Q: One glutamate stands out among the largely hydrophobic side chains of this site on PRELI domain-containing protein 2-like isoform X1, from Ptychodera flava. How does the 67-residue minibinder meet it?

Target: MAIDVCISHVFKHPVELIVTTHLNKYPNEKEKMVRSVETVEQSIDDSTGVVYLKRIATCANIFPSILRQFRVMQISDILLEEEAWIDHNQRMMKIRSRNITWSNYAKGWEESVFKPHKHNCDWTMIEQKGGVNFCSLGPFSKILEVFTRGFVERAVKKSLRVMDELLEEKVKGQ

Starting binder: MMALKFIHEALRFTIVLAPLLRKLQKSKKNKDDKKIKRIRKEFREAFKFFGIPDEDFEDFMKEVFKN

Predicted complex (target, then binder):
Amino acid sequence: MAIDVCISHVFKHPVELIVTTHLNKYPNEKEKMVRSVETVEQSIDDSTGVVYLKRIATCANIFPSILRQFRVMQISDILLEEEAWIDHNQRMMKIRSRNITWSNYAKGWEESVFKPHKHNCDWTMIEQKGGVNFCSLGPFSKILEVFTRGFVERAVKKSLRVMDELLEEKVKGQ
Amino acid sequence: MMALKFIHEALRFTIVLAPLLRKLQKSKKNKDDKKIKRIRKEFREAFKFFGIPDEDFEDFMKEVFKN
């Protein structure tokens, strides 16, 4: 069973500000579930100048006790992986994210592309794709897909609002 | 990690619902109405925890009991 979401958004800020805000946004008070983010690889492509970063996020896995009846809900931390390609010459960033924790049960993924807005080079367009592929869900796959899709769409919209707020805070401080 | 939060939350939601659905399927097969009522409460608490409105919970339960 697979869930795919595709969302576009416009940030009224230049790509360069989006990139630095994204790379430096954790820890932040708006996303307390993200405990830490660590860069574990970085390199530069000699021919293009594209910067590659691989980062590992450690996220809290907290449930109320009534919901912790199964062992998989009792894991304290979830590890997520992000890869980023930053092209300063083309003024673009691409990111891919996936879960490390629980990859035997479900494979979550994201791909996001940031580029200058077609009509205003001081604005940034993001095209964001993401999904979840569930392992061994049997007859419940369709029901879970329907209700998880709506949840994912709402969560992505909230994440975009948080980014807008962080960008506004950064601009005010300058 | 723009969408990283939705990956994390979608996984958490799924990890809660999948075993509850299996538990419900077994109880429906056994026609154990007392256990079905208890499992419905567990779904209710899960949807509440993830901030999902009451009408969406009712729609979900209606879909689950169709087949």

A: That residue, target Glu110, hydrogen bonds to the backbone near the binder's N-terminus. The binder's first helix runs along the site, with the second and third adding contacts. All structures and binding effects here are computed, not measured.

Q: What does the replacement D56E do?

A: Predicted binding is essentially unchanged. In the third helix, Asp56 only grazes target Phe147 and Arg154. The longer glutamate forms a salt bridge with Arg154 without evident benefit, so the starting design remains the incumbent.

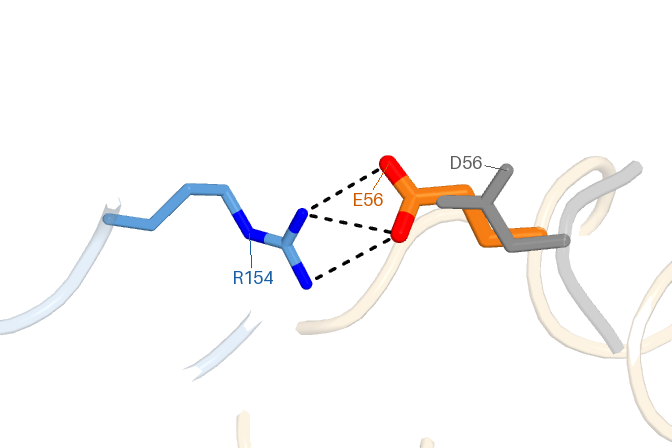
D56E beside target Arg154, with the old side chain gray, the new one orange and target residues blue. In every panel, a dashed line is a polar contact in that particular model; the text counts only contacts that most of the models share.

Q: And L17G, in the first helix?

A: This mutant is predicted to bind worse. Leu17 rests against target Leu144, whereas the glycine mutant cannot be placed reliably. Losing a hydrophobic side chain and loosening the helix are plausible causes.

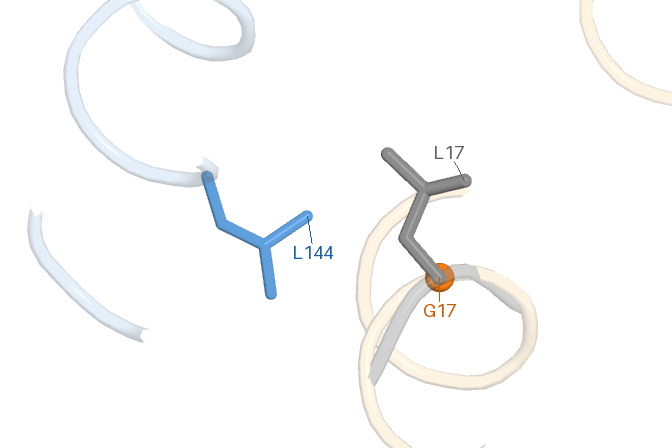
L17G beside target Leu144.

Q: What about F50V, in the second helix?

A: Predicted binding stays about level, and Phe50 is retained. It touches target Phe63 and Phe151, while the smaller valine reaches only Phe151, suggesting that the ring is dispensable.

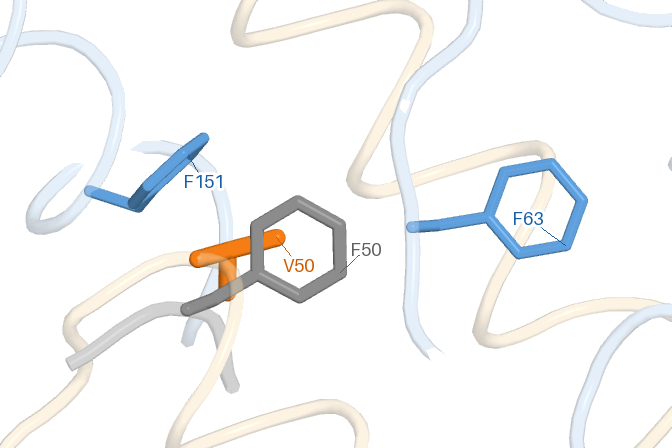
F50V with target Phe63 and Phe151.

Q: How does L11F+V16I fare?

A: It is predicted to diminish binding. In the first helix, Leu11 meets target Asn99, Trp102 and Ala106, and binder Val16 meets target Phe63 and Met73. Larger side chains may crowd this face, but the mutant's pose is too uncertain to tell.

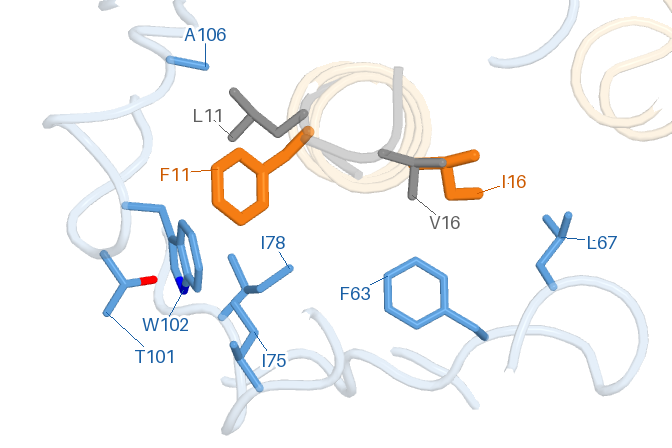
L11F+V16I with target Phe63, Leu67, Trp102 and Ala106.

Q: And P19L?

A: Predicted binding is improved, making this the incumbent. Leucine contacts target Phe70 and Met73 just as proline does, while nearby binder Ile15 shifts from target Val72 to Met73 and Ala106. Removing a proline may let the first helix form more regularly.

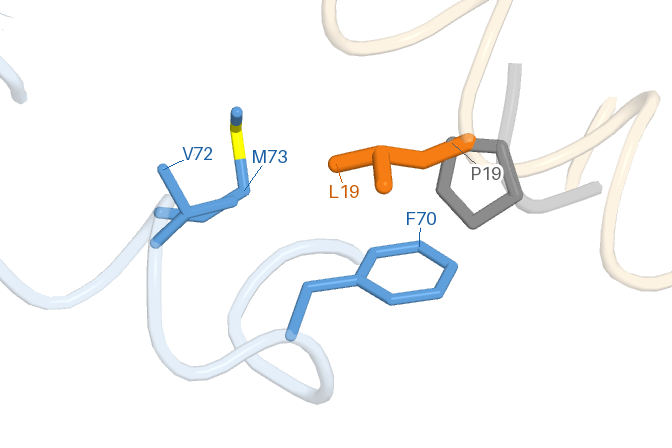
P19L with target Phe70, Val72 and Met73.

Q: What comes of A3M+D56Q?

A: Predicted binding is about the same, so neither is kept. At the start of the first helix, Met3 retains alanine's contact with target Glu110 and adds Gln128. Binder position 56 trades the incumbent's salt bridge to target Arg154 for a hydrogen bond.

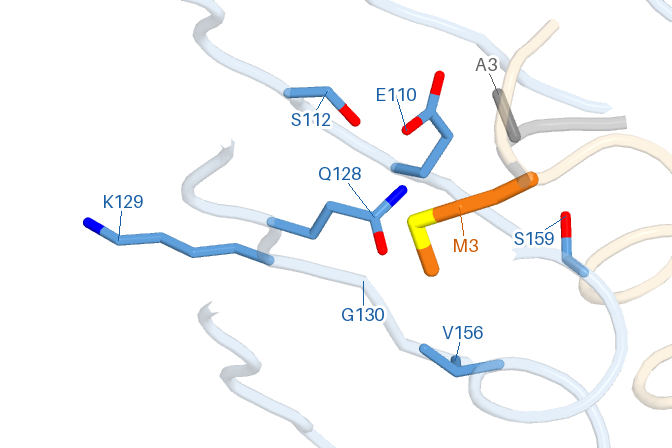
A3M with target Glu110 and Gln128.

Q: And M2T+A3T?

A: This leaves predicted binding roughly unchanged, and the incumbent stands. Binder Thr2 keeps target Ser159 but gives up methionine's contacts with Phe11, Phe114, Ile126 and Leu160. Binder Thr3 adds a hydrogen bond to target Ser97, which might compensate.

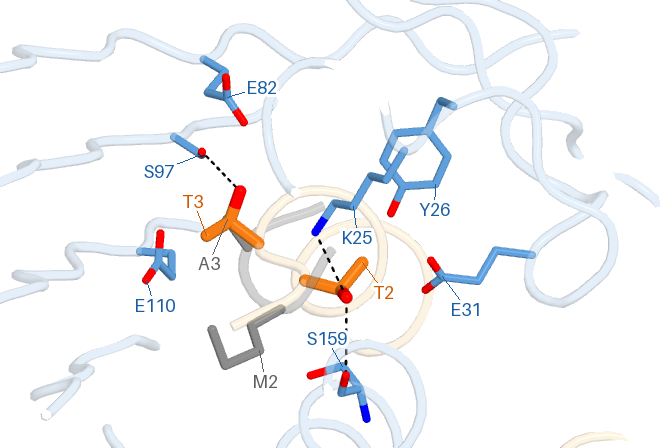
M2T+A3T with target Ser97, Glu110 and Ser159.

Q: What happens with F50Y?

A: The mutant is predicted to bind worse. The ring keeps target Phe151 but moves from Phe63 to Pro64, and binder Arg12 loses its hydrogen bond to target Asn61. Accommodating the added hydroxyl may disturb this corner.

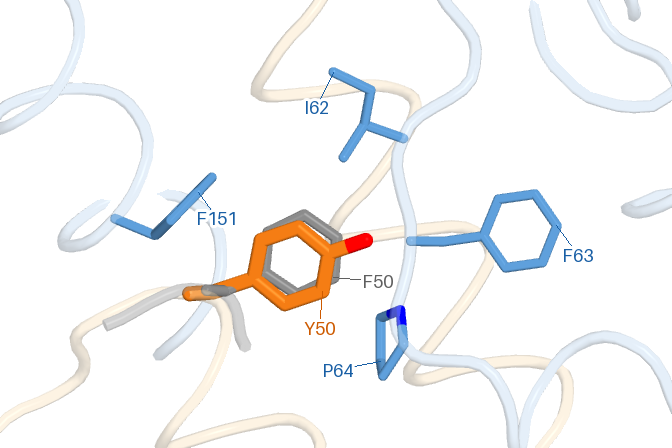
F50Y with target Phe63, Pro64 and Phe151.

Q: How about F50H+I52R?

A: The pair is predicted to boost binding and joins Leu19 in the incumbent. Both positions give up target Phe151. His50 only brushes target Phe63, and Arg52, in a binder loop, lies against target Arg154 despite their like charges. Binder Met2 gains a backbone hydrogen bond to target Glu110, but the local contacts do not explain the improvement, and neither replacement can be credited alone.

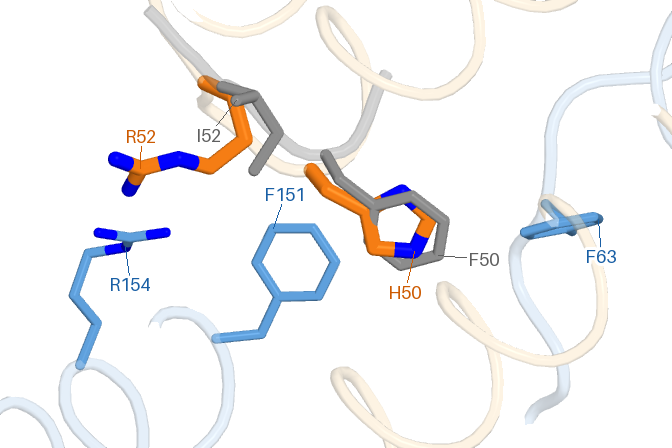
F50H+I52R with target Phe63, Phe151 and Arg154.

Q: What does I7F+Q25D do?

A: Predicted binding is sharply reduced. In the first helix, Ile7 fits against target Gly130 and Val156, while phenylalanine meets Trp109 instead, perhaps for lack of room. Binder Asp25 also loses most of glutamine's contact with target Phe140, so either replacement could be responsible.

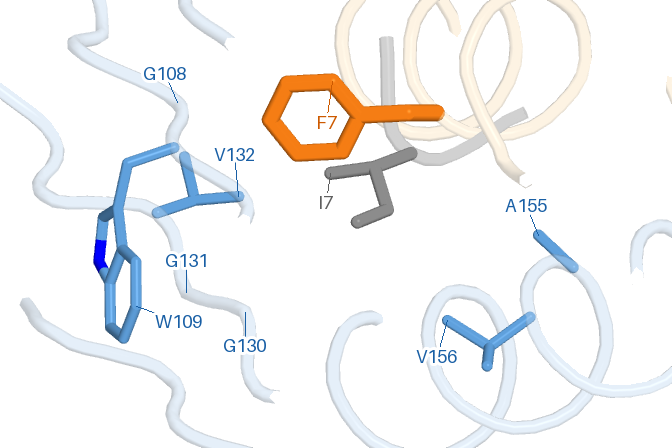
I7F with target Trp109, Gly130 and Val156.

Q: And A10V?

A: It is predicted to diminish binding. Both side chains touch target Phe151 and Val152, but binder Arg12 loses its hydrogen bond to the backbone of target Ile62. The branched valine may nudge the first helix out of place.

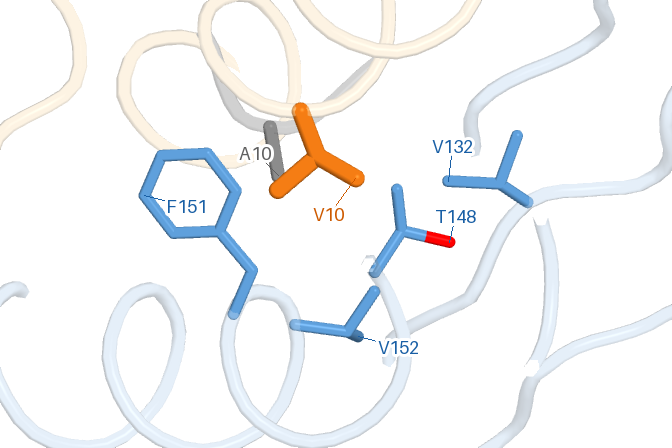
A10V with target Phe151 and Val152.

Q: What about I7A+R52E?

A: This mutant is predicted to bind far worse. Ala7 loses target Gly130 and Val156 and scarcely reaches Ala155, while binder Glu52 leaves target Arg154 and finds no lasting partner. An underfilled space at position 7 is one possible cause.

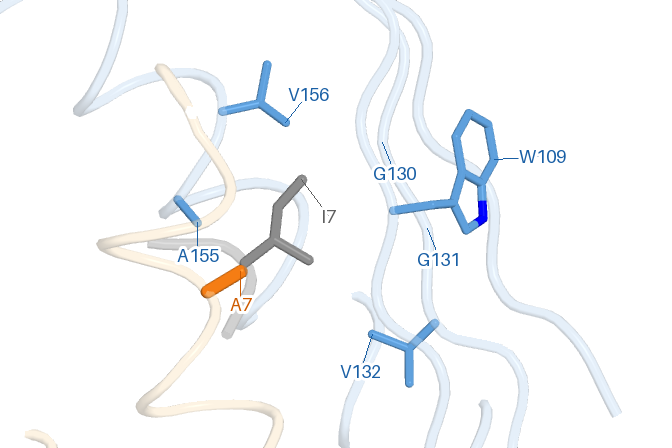
I7A with target Gly130, Ala155 and Val156.

Q: How does L4E+E42Q turn out?

A: Predicted binding is greatly reduced. Leu4, in the first helix, lies across target Leu80, Ser97, Arg98, Gly108 and Trp109. Glutamate keeps only Leu80 of these and approaches the negative target Glu82, and the backbone hydrogen bonds to target Glu110 disappear. Binder Gln42 retains target Ile66 and Gln69, so position 4 is the likelier cause, though it is not isolated.

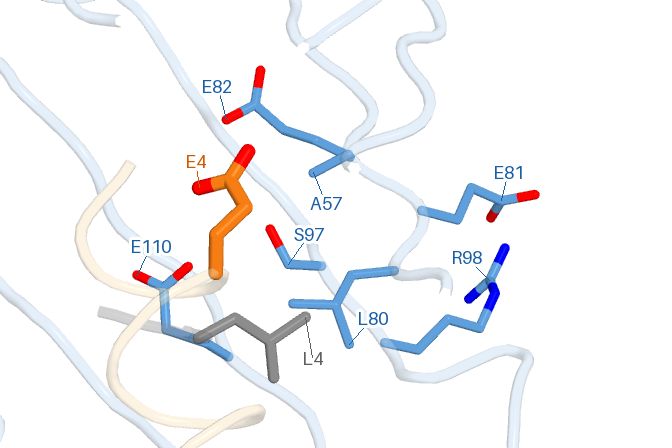
L4E with target Leu80, Glu82 and Glu110.

Q: And F6M+I7V?

A: The pair is predicted to diminish binding severely. Binder Phe6 spans target Ala155, Lys158, Ser159 and Val162, of which methionine keeps only Ala155. Binder Val7 meets target Gly108 in place of Gly130 and Val156. Both may weaken the first helix's fit.

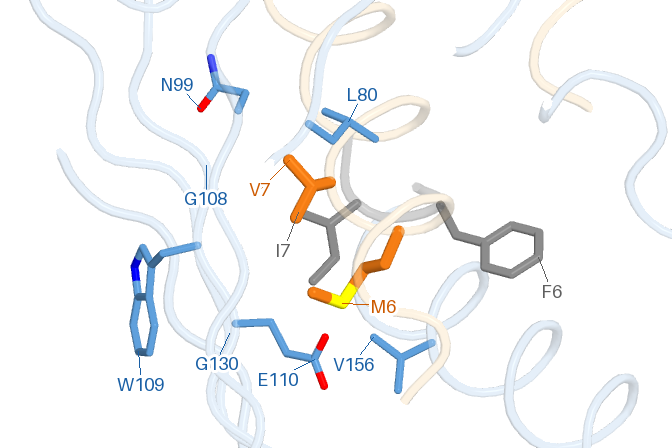
F6M+I7V with target Gly108, Gly130 and Val156.

Q: What comes of M1G+I15L?

A: It is predicted to bind better and becomes the incumbent. Gly1 sheds methionine's packing, keeps a backbone hydrogen bond to target Glu82 and swaps one to Lys25 for one to Ser97. In the first helix, Ile15 touches only target Met73, whereas leucine also reaches Trp102, Tyr105 and Phe134. Filling that aromatic pocket may help, though the two effects cannot be separated.

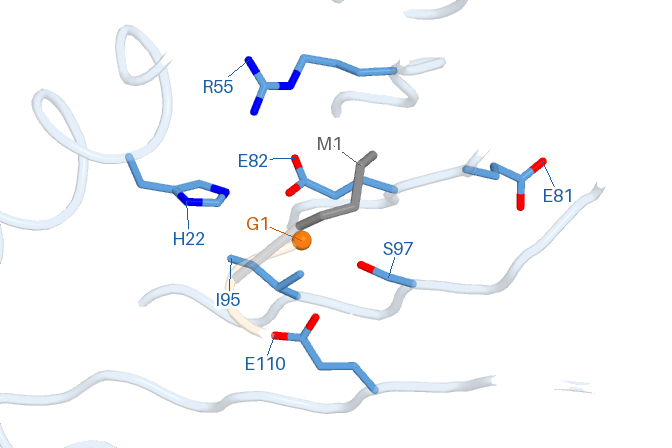
M1G with target Glu82 and Ser97.

Q: And A3S?

A: Predicted binding is much reduced. Serine keeps alanine's packing against target Glu110 and hydrogen bonds to it and Ser97, yet binder Ile7 loses target Gly130 and Val156. The helix may shift. Polarity alone is a poor explanation, since threonine is tolerated here in an earlier pair.

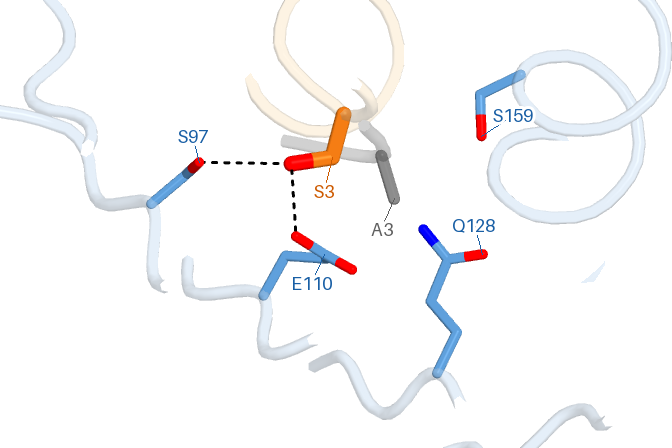
A3S with target Ser97 and Glu110.

Q: Which design is best overall?

A: The one carrying M1G+I15L+P19L+F50H+I52R. It is predicted to bind far better than the start, with a confidently modelled interface.

Its sequence: GMALKFIHEALRFTLVLALLLRKLQKSKKNKDDKKIKRIRKEFREAFKFHGRPDEDFEDFMKEVFKN

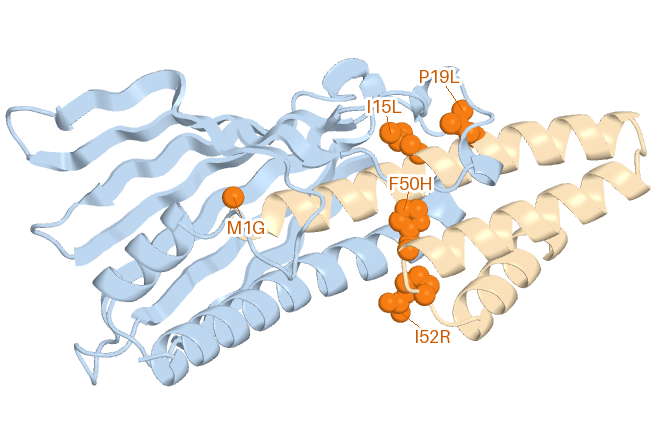
The final complex, with the target pale blue, the binder pale orange and side chains that differ from the start as orange spheres.

Q: What does this target want from a binder?

A: The predictions favor a closely fitted hydrophobic first helix: Leu4 on the target's strands, aromatic Phe6 on its helix, Ile7 between the two, small alanines at 3 and 10, and leucines at 11, 15, 17 and 19. The binder's N-terminal backbone bonds to target Glu110, its Arg12 holds the target loop at Asn61 and Ile62, and its Phe49 and Phe60 cover flanking hydrophobic patches.

They disfavor serine at binder position 3, valine at 10, glycine at 17, proline at 19 and tyrosine at 50. Paired replacements also argue, less directly, against a negative charge at 4 or resizing Ile7. An added hydrogen bond or salt bridge does not by itself ensure better predicted binding.